# Designing a minibinder for an N-acetyltransferase

The target is an N-acetyltransferase from Halolactibacillus.

Target sequence: MDIIKATTHKEREDAFSVREAVFINEQGVDASIERDALDDTATHIIGYINQSPVACLRFTSYSQAAKVQRMAVIKAHREEGLGKKLMLEAEVHMKQAGFTKSILHAQTHAAGFYQQLGYTKVSKPFLEANIAHVAMEKNL

Starting binder: MTKEEAVEAFRSFMANPYDDEAFAAQMMQNLLDAGMSEEDFEKIQKASMDGDVEKIDALLQAFLKQ

The predicted pose of the binder on its target:
């Protein structure tokens, strides 16, 4: 998988196409909330296989940390370790941008995935949007 | 969204390690809108506090059979 930071309109639209496939079409997220104002200031990371977009995430500045959101891998390419590869490459870009910490909110059952990437829990489980999450962070 | 669609969407949400809380709100609401009881909705919330995916899946299966 070729992983890049989006710098062109087409590359940004490729990231949005992955999010549409996963969040809107597969998960039924309302299109009115899937895109938001943070998309205009976020750094978008995209993964390609054979020039086809298959994975993405974004990160934004949050209290001197990089906050990871919108991580998605298309269904056909799941369980191939692409989420891990995408996260590791995104961390390179976070360091280059001057961030010293990465943060995220994980569903409680998914904390193990991020722990394998070197994240640690920094909260107890809490209800957010009616289902449990845990705050996690990693020093970069 | 049908009961079957809401459950499948929720399973996809659970299987992907997301950190977007606004999407979680919609996934939970879709279950209620598809006819899940408030009692079973609360059981899912309680199971999620423990990260108990097996219990959440059992509750979703029971909902599909109703």
């Amino acid at each position: 998988m070729d992983i890049i930071k989006a710098t062109t309109h087409k590359e940004r639209e490729d990231a949005f196409s992955v999010r549409e496939a996963v969040f809107i079409n597969e998960q039924g997220v309302d299109a009115s909330i899937e895109r938001d104002a943070l998309d205009d200031t976020a750094t978008h990371i995209i993964g390609y296989i054979n020039q086809s977009p298959v994975a993405c995430l974004r990160f934004t500045s949050y209290s001197q940390a990089a906050k990871v959101q919108r991580m998605a891998v298309i269904k056909a390419h799941r369980e191939e370790g692409l989420g891990k590869k995408l996260m590791l490459e995104a961390e390179v870009h976070m360091k280059q941008a001057g961030f010293t910490k990465s943060i995220l909110h994980a569903q409680t059952h998914a904390a193990g995935f991020y722990q394998q990437l070197g994240y640690t829990k920094v909260s107890k489980p809490f209800l957010e949007a009616n289902i449990a999450h845990v705050a996690m962070e990693k020093n970069l | 969204m049908t009961k079957e669609e809401a459950v499948e969407a929720f399973r996809s949400f659970m299987a992907n390690p997301y950190d977007d809380e606004a999407f979680a709100a919609q996934m939970m609401q879709n279950l209620l809108d598809a006819g899940m009881s408030e009692e079973d909705f609360e059981k899912i919330q309680k199971a999620s506090m423990d990260g108990d995916v097996e219990k959440i899946d059992a509750l979703l299966q029971a909902f599909l059979k109703q």

Structures and binding effects alike are computed here, not measured.

## 1. P17->A and Y18->F

Problem: What happens when the binder's first interhelical loop takes P17->A and Y18->F?

Solution: The pair is predicted to be neutral, so the starting design remains the parent. A17 gives up proline's packing against target F113 and Y114 and its backbone hydrogen bond to Y114. Residue 18 leaves target V22 and F23 for those same rings, perhaps compensating.

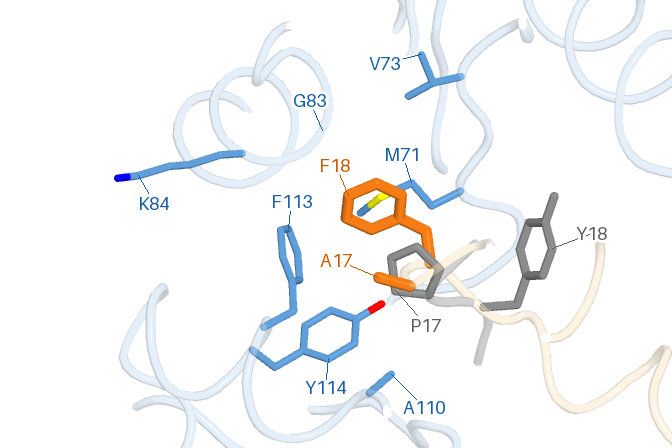
P17->A and Y18->F near target M71, F113 and Y114, with old side chains gray, new ones orange and target residues blue. Only one of the repeated predictions is pictured each time, with dashes for its possible hydrogen bonds; the text follows the consensus of the predictions, so the two can differ.

## 2. D19->G

Problem: How does the loop respond to losing a side chain through D19->G?

Solution: The modelled interaction gets stronger, and this candidate becomes the parent. Aspartate rests against target H105, whereas glycine only grazes Q107. Binder E21 now meets target H105 and binder D20 meets target F23, suggesting that flexibility lets the neighbours settle.

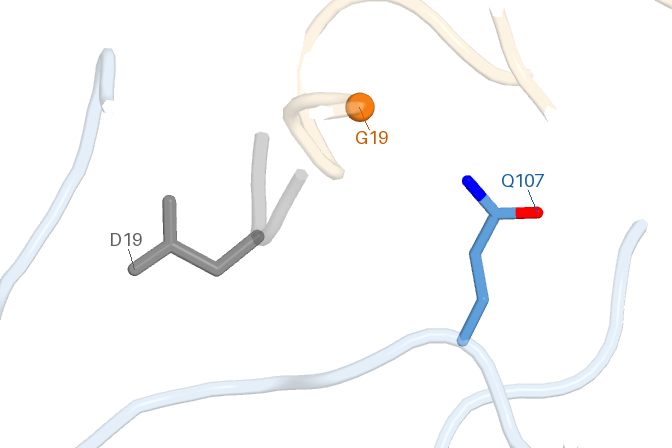
D19->G beside target Q107, with the old binder overlaid on the new pose.

## 3. M1->Q and S48->D

Problem: What follows from M1->Q at the N-terminus and S48->D in helix 3?

Solution: Together they are predicted to be damaging. Residue 1 still only brushes target G28. D48 keeps serine's hydrogen bond to the target A132 backbone but loses I131. Charge may suit this nonpolar patch poorly, though neither change is tested alone.

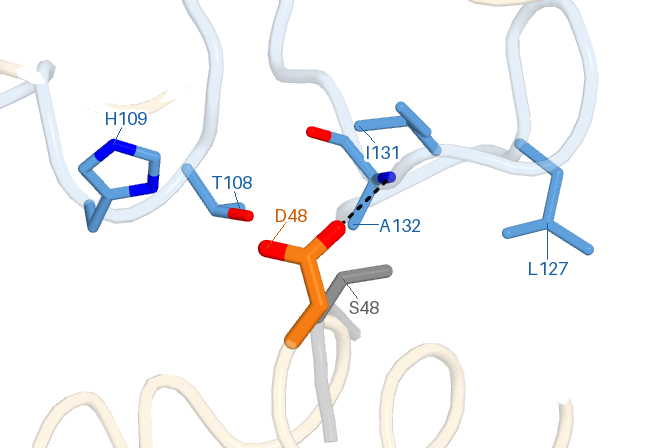
S48->D near target I131 and A132.

## 4. P17->I and G51->V

Problem: Do the branched side chains of P17->I and G51->V suit their loops?

Solution: The modelled interaction gets weaker. I17 adds target M71 and A110 but loses the backbone hydrogen bond to Y114, while V51 leans more fully on target T108 and H109. Replacing proline and glycine may disturb the loops, but their separate effects are unknown.

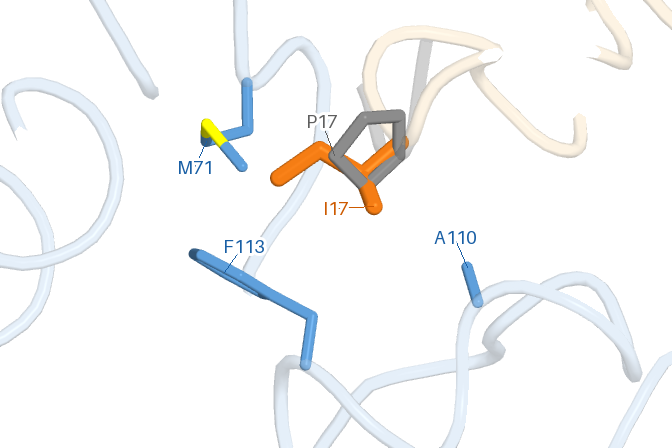
P17->I beside target M71, A110 and F113.

## 5. F41->W

Problem: What does a larger ring, F41->W, do in helix 3?

Solution: It is predicted to be tolerated, and the parent stays. Tryptophan touches target I131 as well as N130, but helix 2 loses some packing at target V29, D30 and A129, possibly cancelling the gain.

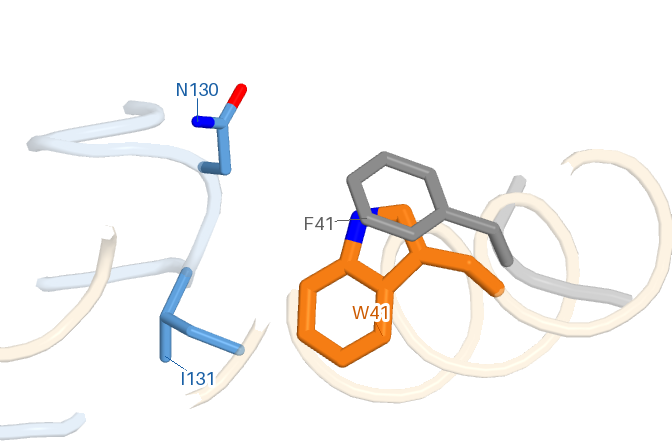
F41->W beside target N130 and I131.

## 6. A22->W

Problem: How does A22->W, just before helix 2, fare?

Solution: This change is predicted to be highly deleterious. Alanine scarcely reaches target R70, and tryptophan only skims Q69 and R70. The contacts do not explain so large a loss.

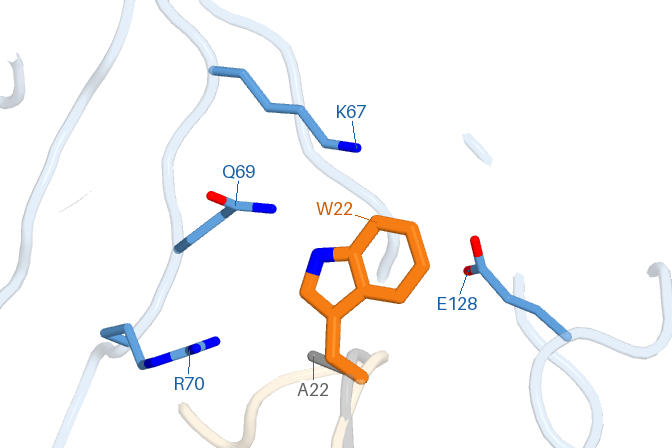
A22->W near target Q69 and R70.

## 7. A24->G

Problem: What if A24->G removes a methyl group from helix 2?

Solution: The modelled interaction gets much stronger, giving a new parent. Alanine presses on target A129, whereas glycine hardly touches A129 or I131. The methyl may have crowded this target loop, although no new contact accounts for the gain.

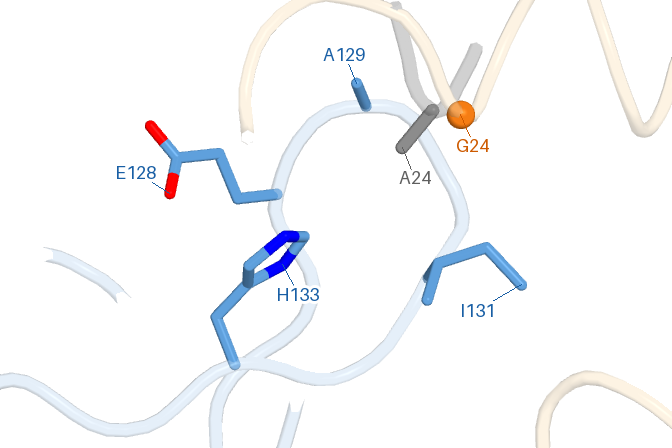
A24->G near target A129 and I131.

## 8. M49->R

Problem: Does it matter if M49->R adds a charge to helix 3?

Solution: The predicted effect is neutral, leaving the parent in place. Methionine lies across target P125, F126, L127 and A132, while arginine retains only A132. That packing may be dispensable, or offset by a new backbone hydrogen bond between binder S48 and target T108.

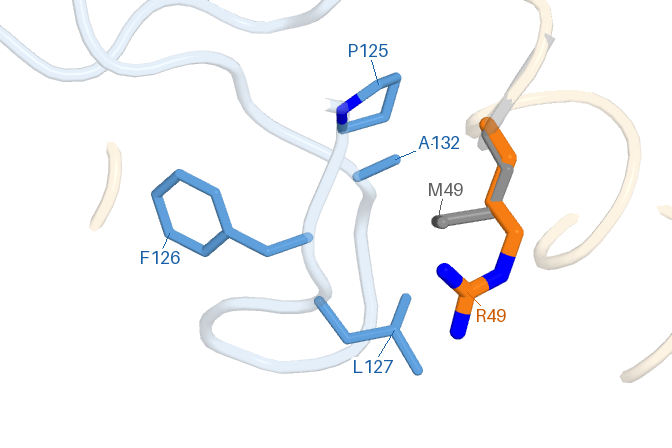
M49->R near target P125, F126, L127 and A132.

## 9. F23->L

Problem: What does F23->L do in the binder's helix 2?

Solution: It is predicted to be severely damaging. Leucine keeps target F23, V29 and R70 but no longer reaches I33 or E34. The broad aromatic ring seems necessary to span this site.

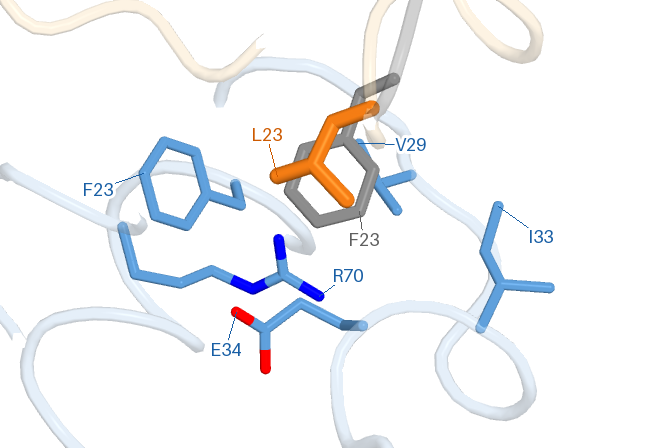
Binder F23->L among target F23, V29, I33, E34 and R70.

## 10. A9->V

Problem: How is A9->V received in helix 1?

Solution: The modelled interaction holds steady, and the parent is retained. Both side chains sit against target Q27, while hydrogen bonds elsewhere are gained and lost. The extra bulk apparently adds little.

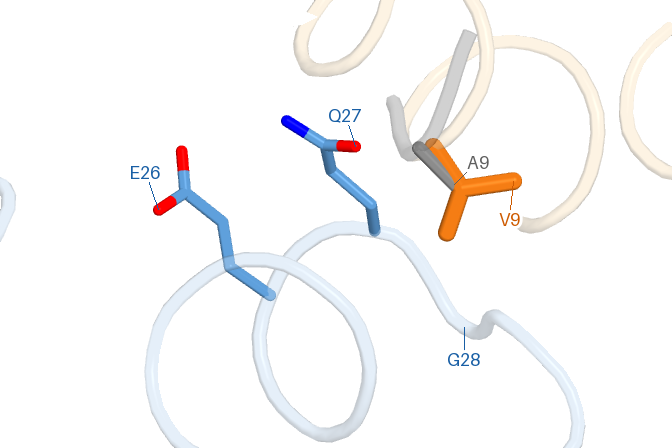
A9->V beside target E26, Q27 and G28.

## 11. D20->E

Problem: What comes of lengthening a loop acid with D20->E?

Solution: The modelled interaction gets far weaker. Both acids touch target F23, form a salt bridge with R70 and hydrogen-bond to its backbone. Binder F10, N16 and Y18 lose contacts, however, so accommodating the extra methylene may displace the surrounding chain.

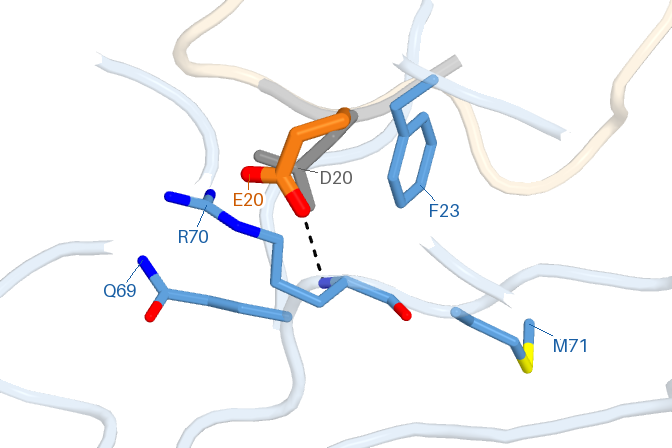
D20->E beside target F23 and R70.

## 12. M1->F

Problem: Where does an aromatic N-terminus, M1->F, lead?

Solution: This candidate is predicted to be deleterious. Phenylalanine settles against target G28, which methionine merely grazes, and binder E21 gains a hydrogen bond to target Q69. These gains leave the outcome unexplained.

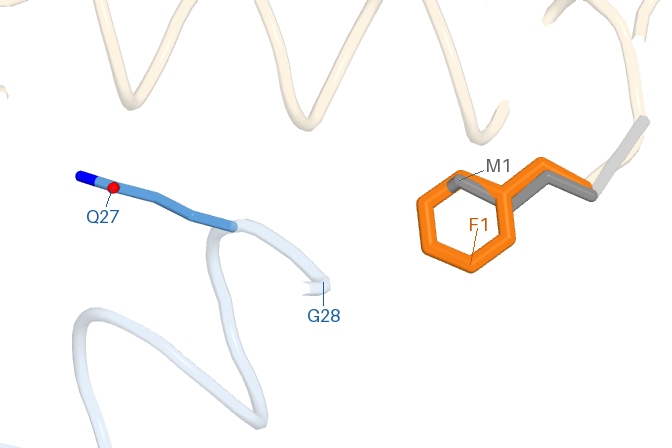
M1->F near target Q27 and G28.

## 13. E21->H

Problem: Binder E21 lies in the loop near target K67 and E128, so what does E21->H do?

Solution: A large weakening is predicted. Histidine still touches target E128 and removes the repulsion between acids, but forfeits the K67 salt bridge, the H105 hydrogen bond and packing at Q69. Those attractions probably outweigh the repulsion.

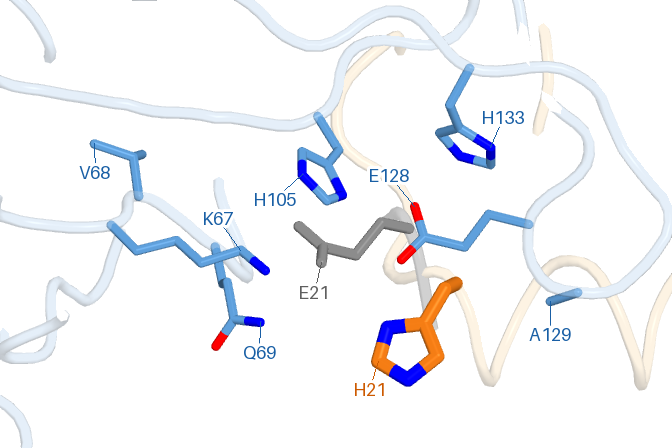
E21->H near target K67, Q69, H105 and E128.

## 14. F13->Q

Problem: How does trading a ring for an amide, F13->Q, play out in helix 1?

Solution: The change is predicted to be very damaging. Glutamine makes hydrogen bonds with target Q107 and H109 but abandons phenylalanine's contact with I131. Polar bonds seem a poor substitute for covering that hydrophobic side chain.

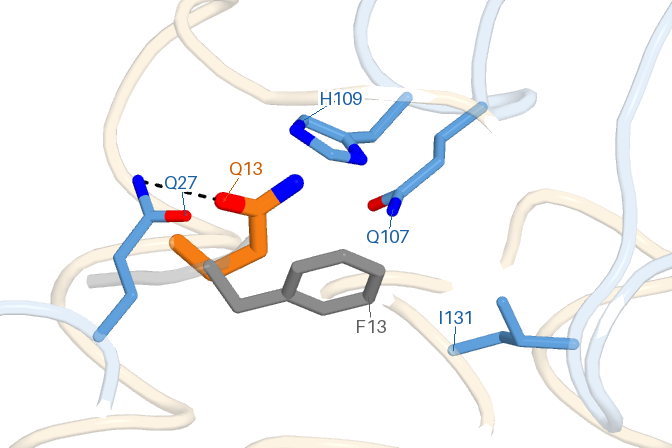
F13->Q near target Q27, Q107, H109 and I131.

## 15. Y18->M and F41->W

Problem: What happens when Y18->M in the loop accompanies F41->W in helix 3?

Solution: The pair is predicted to be advantageous, and both enter the parent. M18 loses target M71 but keeps A72, V73, R78 and the backbone hydrogen bond to Q27. W41 rests on target N130 and I131, where phenylalanine now only skims N130. Since F41->W alone is neutral in an earlier parent, the gain may come from methionine or from the combination.

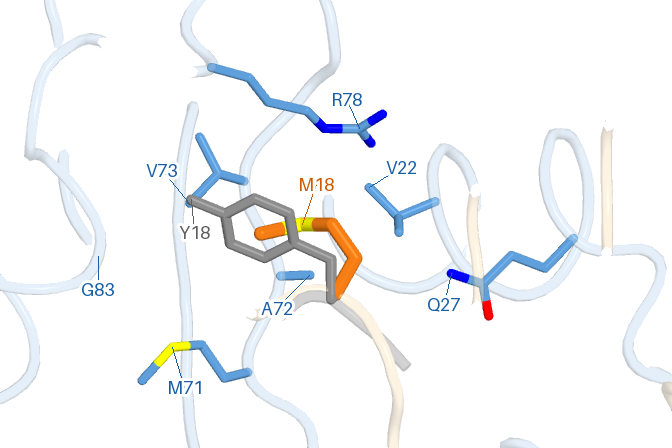
Y18->M near target Q27, M71, A72, V73 and R78.

## 16. P17->Y

Problem: What does the loop make of P17->Y?

Solution: Tyrosine is predicted to be tolerated, and the parent stands. It keeps proline's contacts with target M71 and F113 and adds V73 and G83. Binder N16 meanwhile loses target A110 and F113, which may even out the exchange.

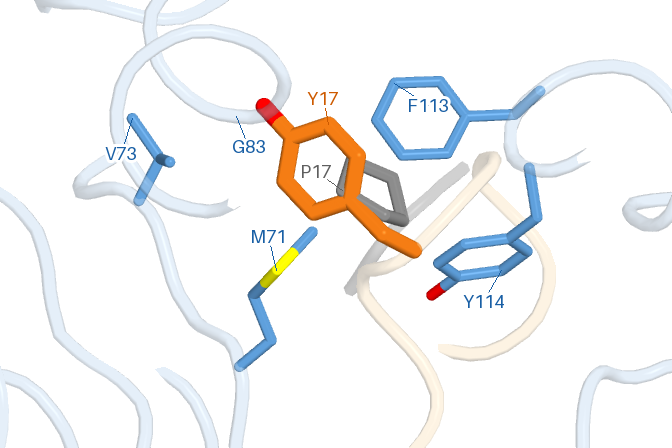
P17->Y among target M71, V73, G83 and F113.

## 17. N16->M

Problem: Does a less polar loop residue, N16->M, make a difference?

Solution: The modelled interaction is essentially unchanged, so the parent keeps N16. Either residue lies against target A110 and F113, suggesting that this contact does not depend on the amide.

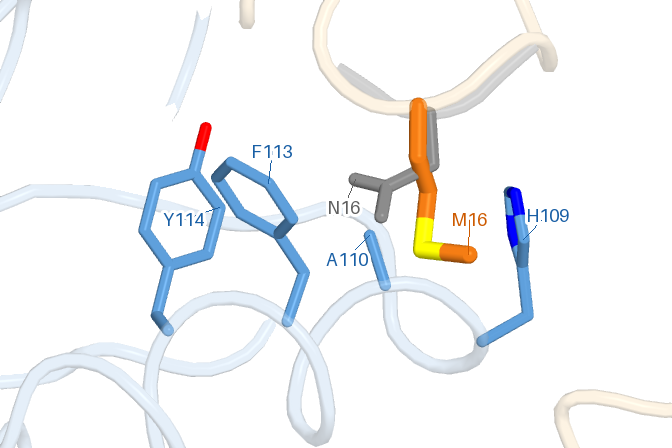
N16->M beside target A110 and F113.

## 18. D20->I and D50->E

Problem: What results from D20->I in the loop with D50->E in helix 3?

Solution: The combination is predicted to be strongly deleterious. I20 shifts toward target V68, M71, H105 and Y114, surrendering the salt bridge and hydrogen bond with R70. Residue 50 loses only a faint contact with target T108. Position 20 is the likelier cause, given its sensitivity to glutamate, but the changes are not separated.

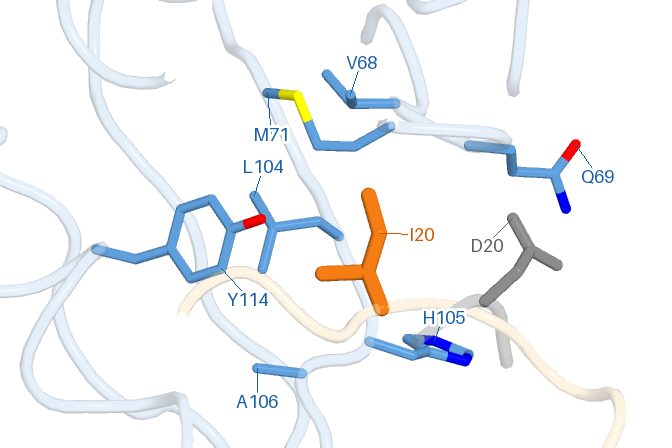
D20->I near target V68, M71, H105 and Y114.

## What this target wants

The best design is candidate 15, carrying D19->G, A24->G, Y18->M and F41->W. Its interface is confidently modelled, and its predicted interaction is far stronger than the starting binder's.

Final binder: MTKEEAVEAFRSFMANPMGDEAFGAQMMQNLLDAGMSEEDWEKIQKASMDGDVEKIDALLQAFLKQ

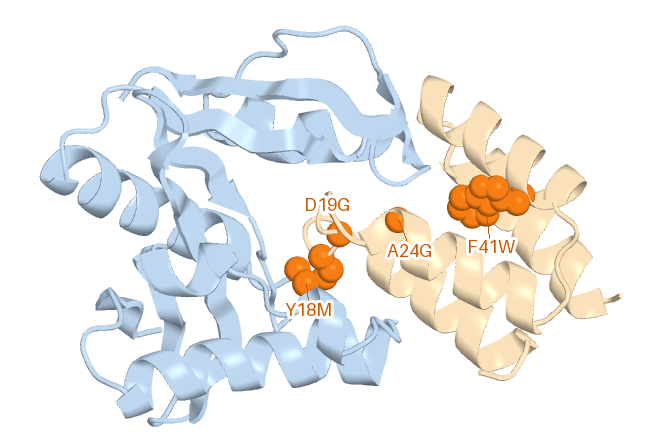
The final complex, with the target pale blue, the binder pale orange and side chains that differ from the start as orange spheres.

The predictions favor two acids in the binder loop: a short aspartate at 20 for target R70, and glutamate at 21 for target K67 and H105. They also favor two binder rings, F13 against target Q107 and I131, and F23 reaching target I33 and E34. Glycine is preferred at binder positions 19 and 24, as is M18 together with W41. Positions 9, 16 and 49 accept the substitutions tried, and 17 accepts tyrosine, all without predicted gain.

The predictions argue against replacing those acids or rings, even with close relatives such as glutamate at 20 or leucine at 23, and against bulky aromatics at binder positions 1 and 22. Added contact alone does not reliably strengthen the modelled interaction with this target.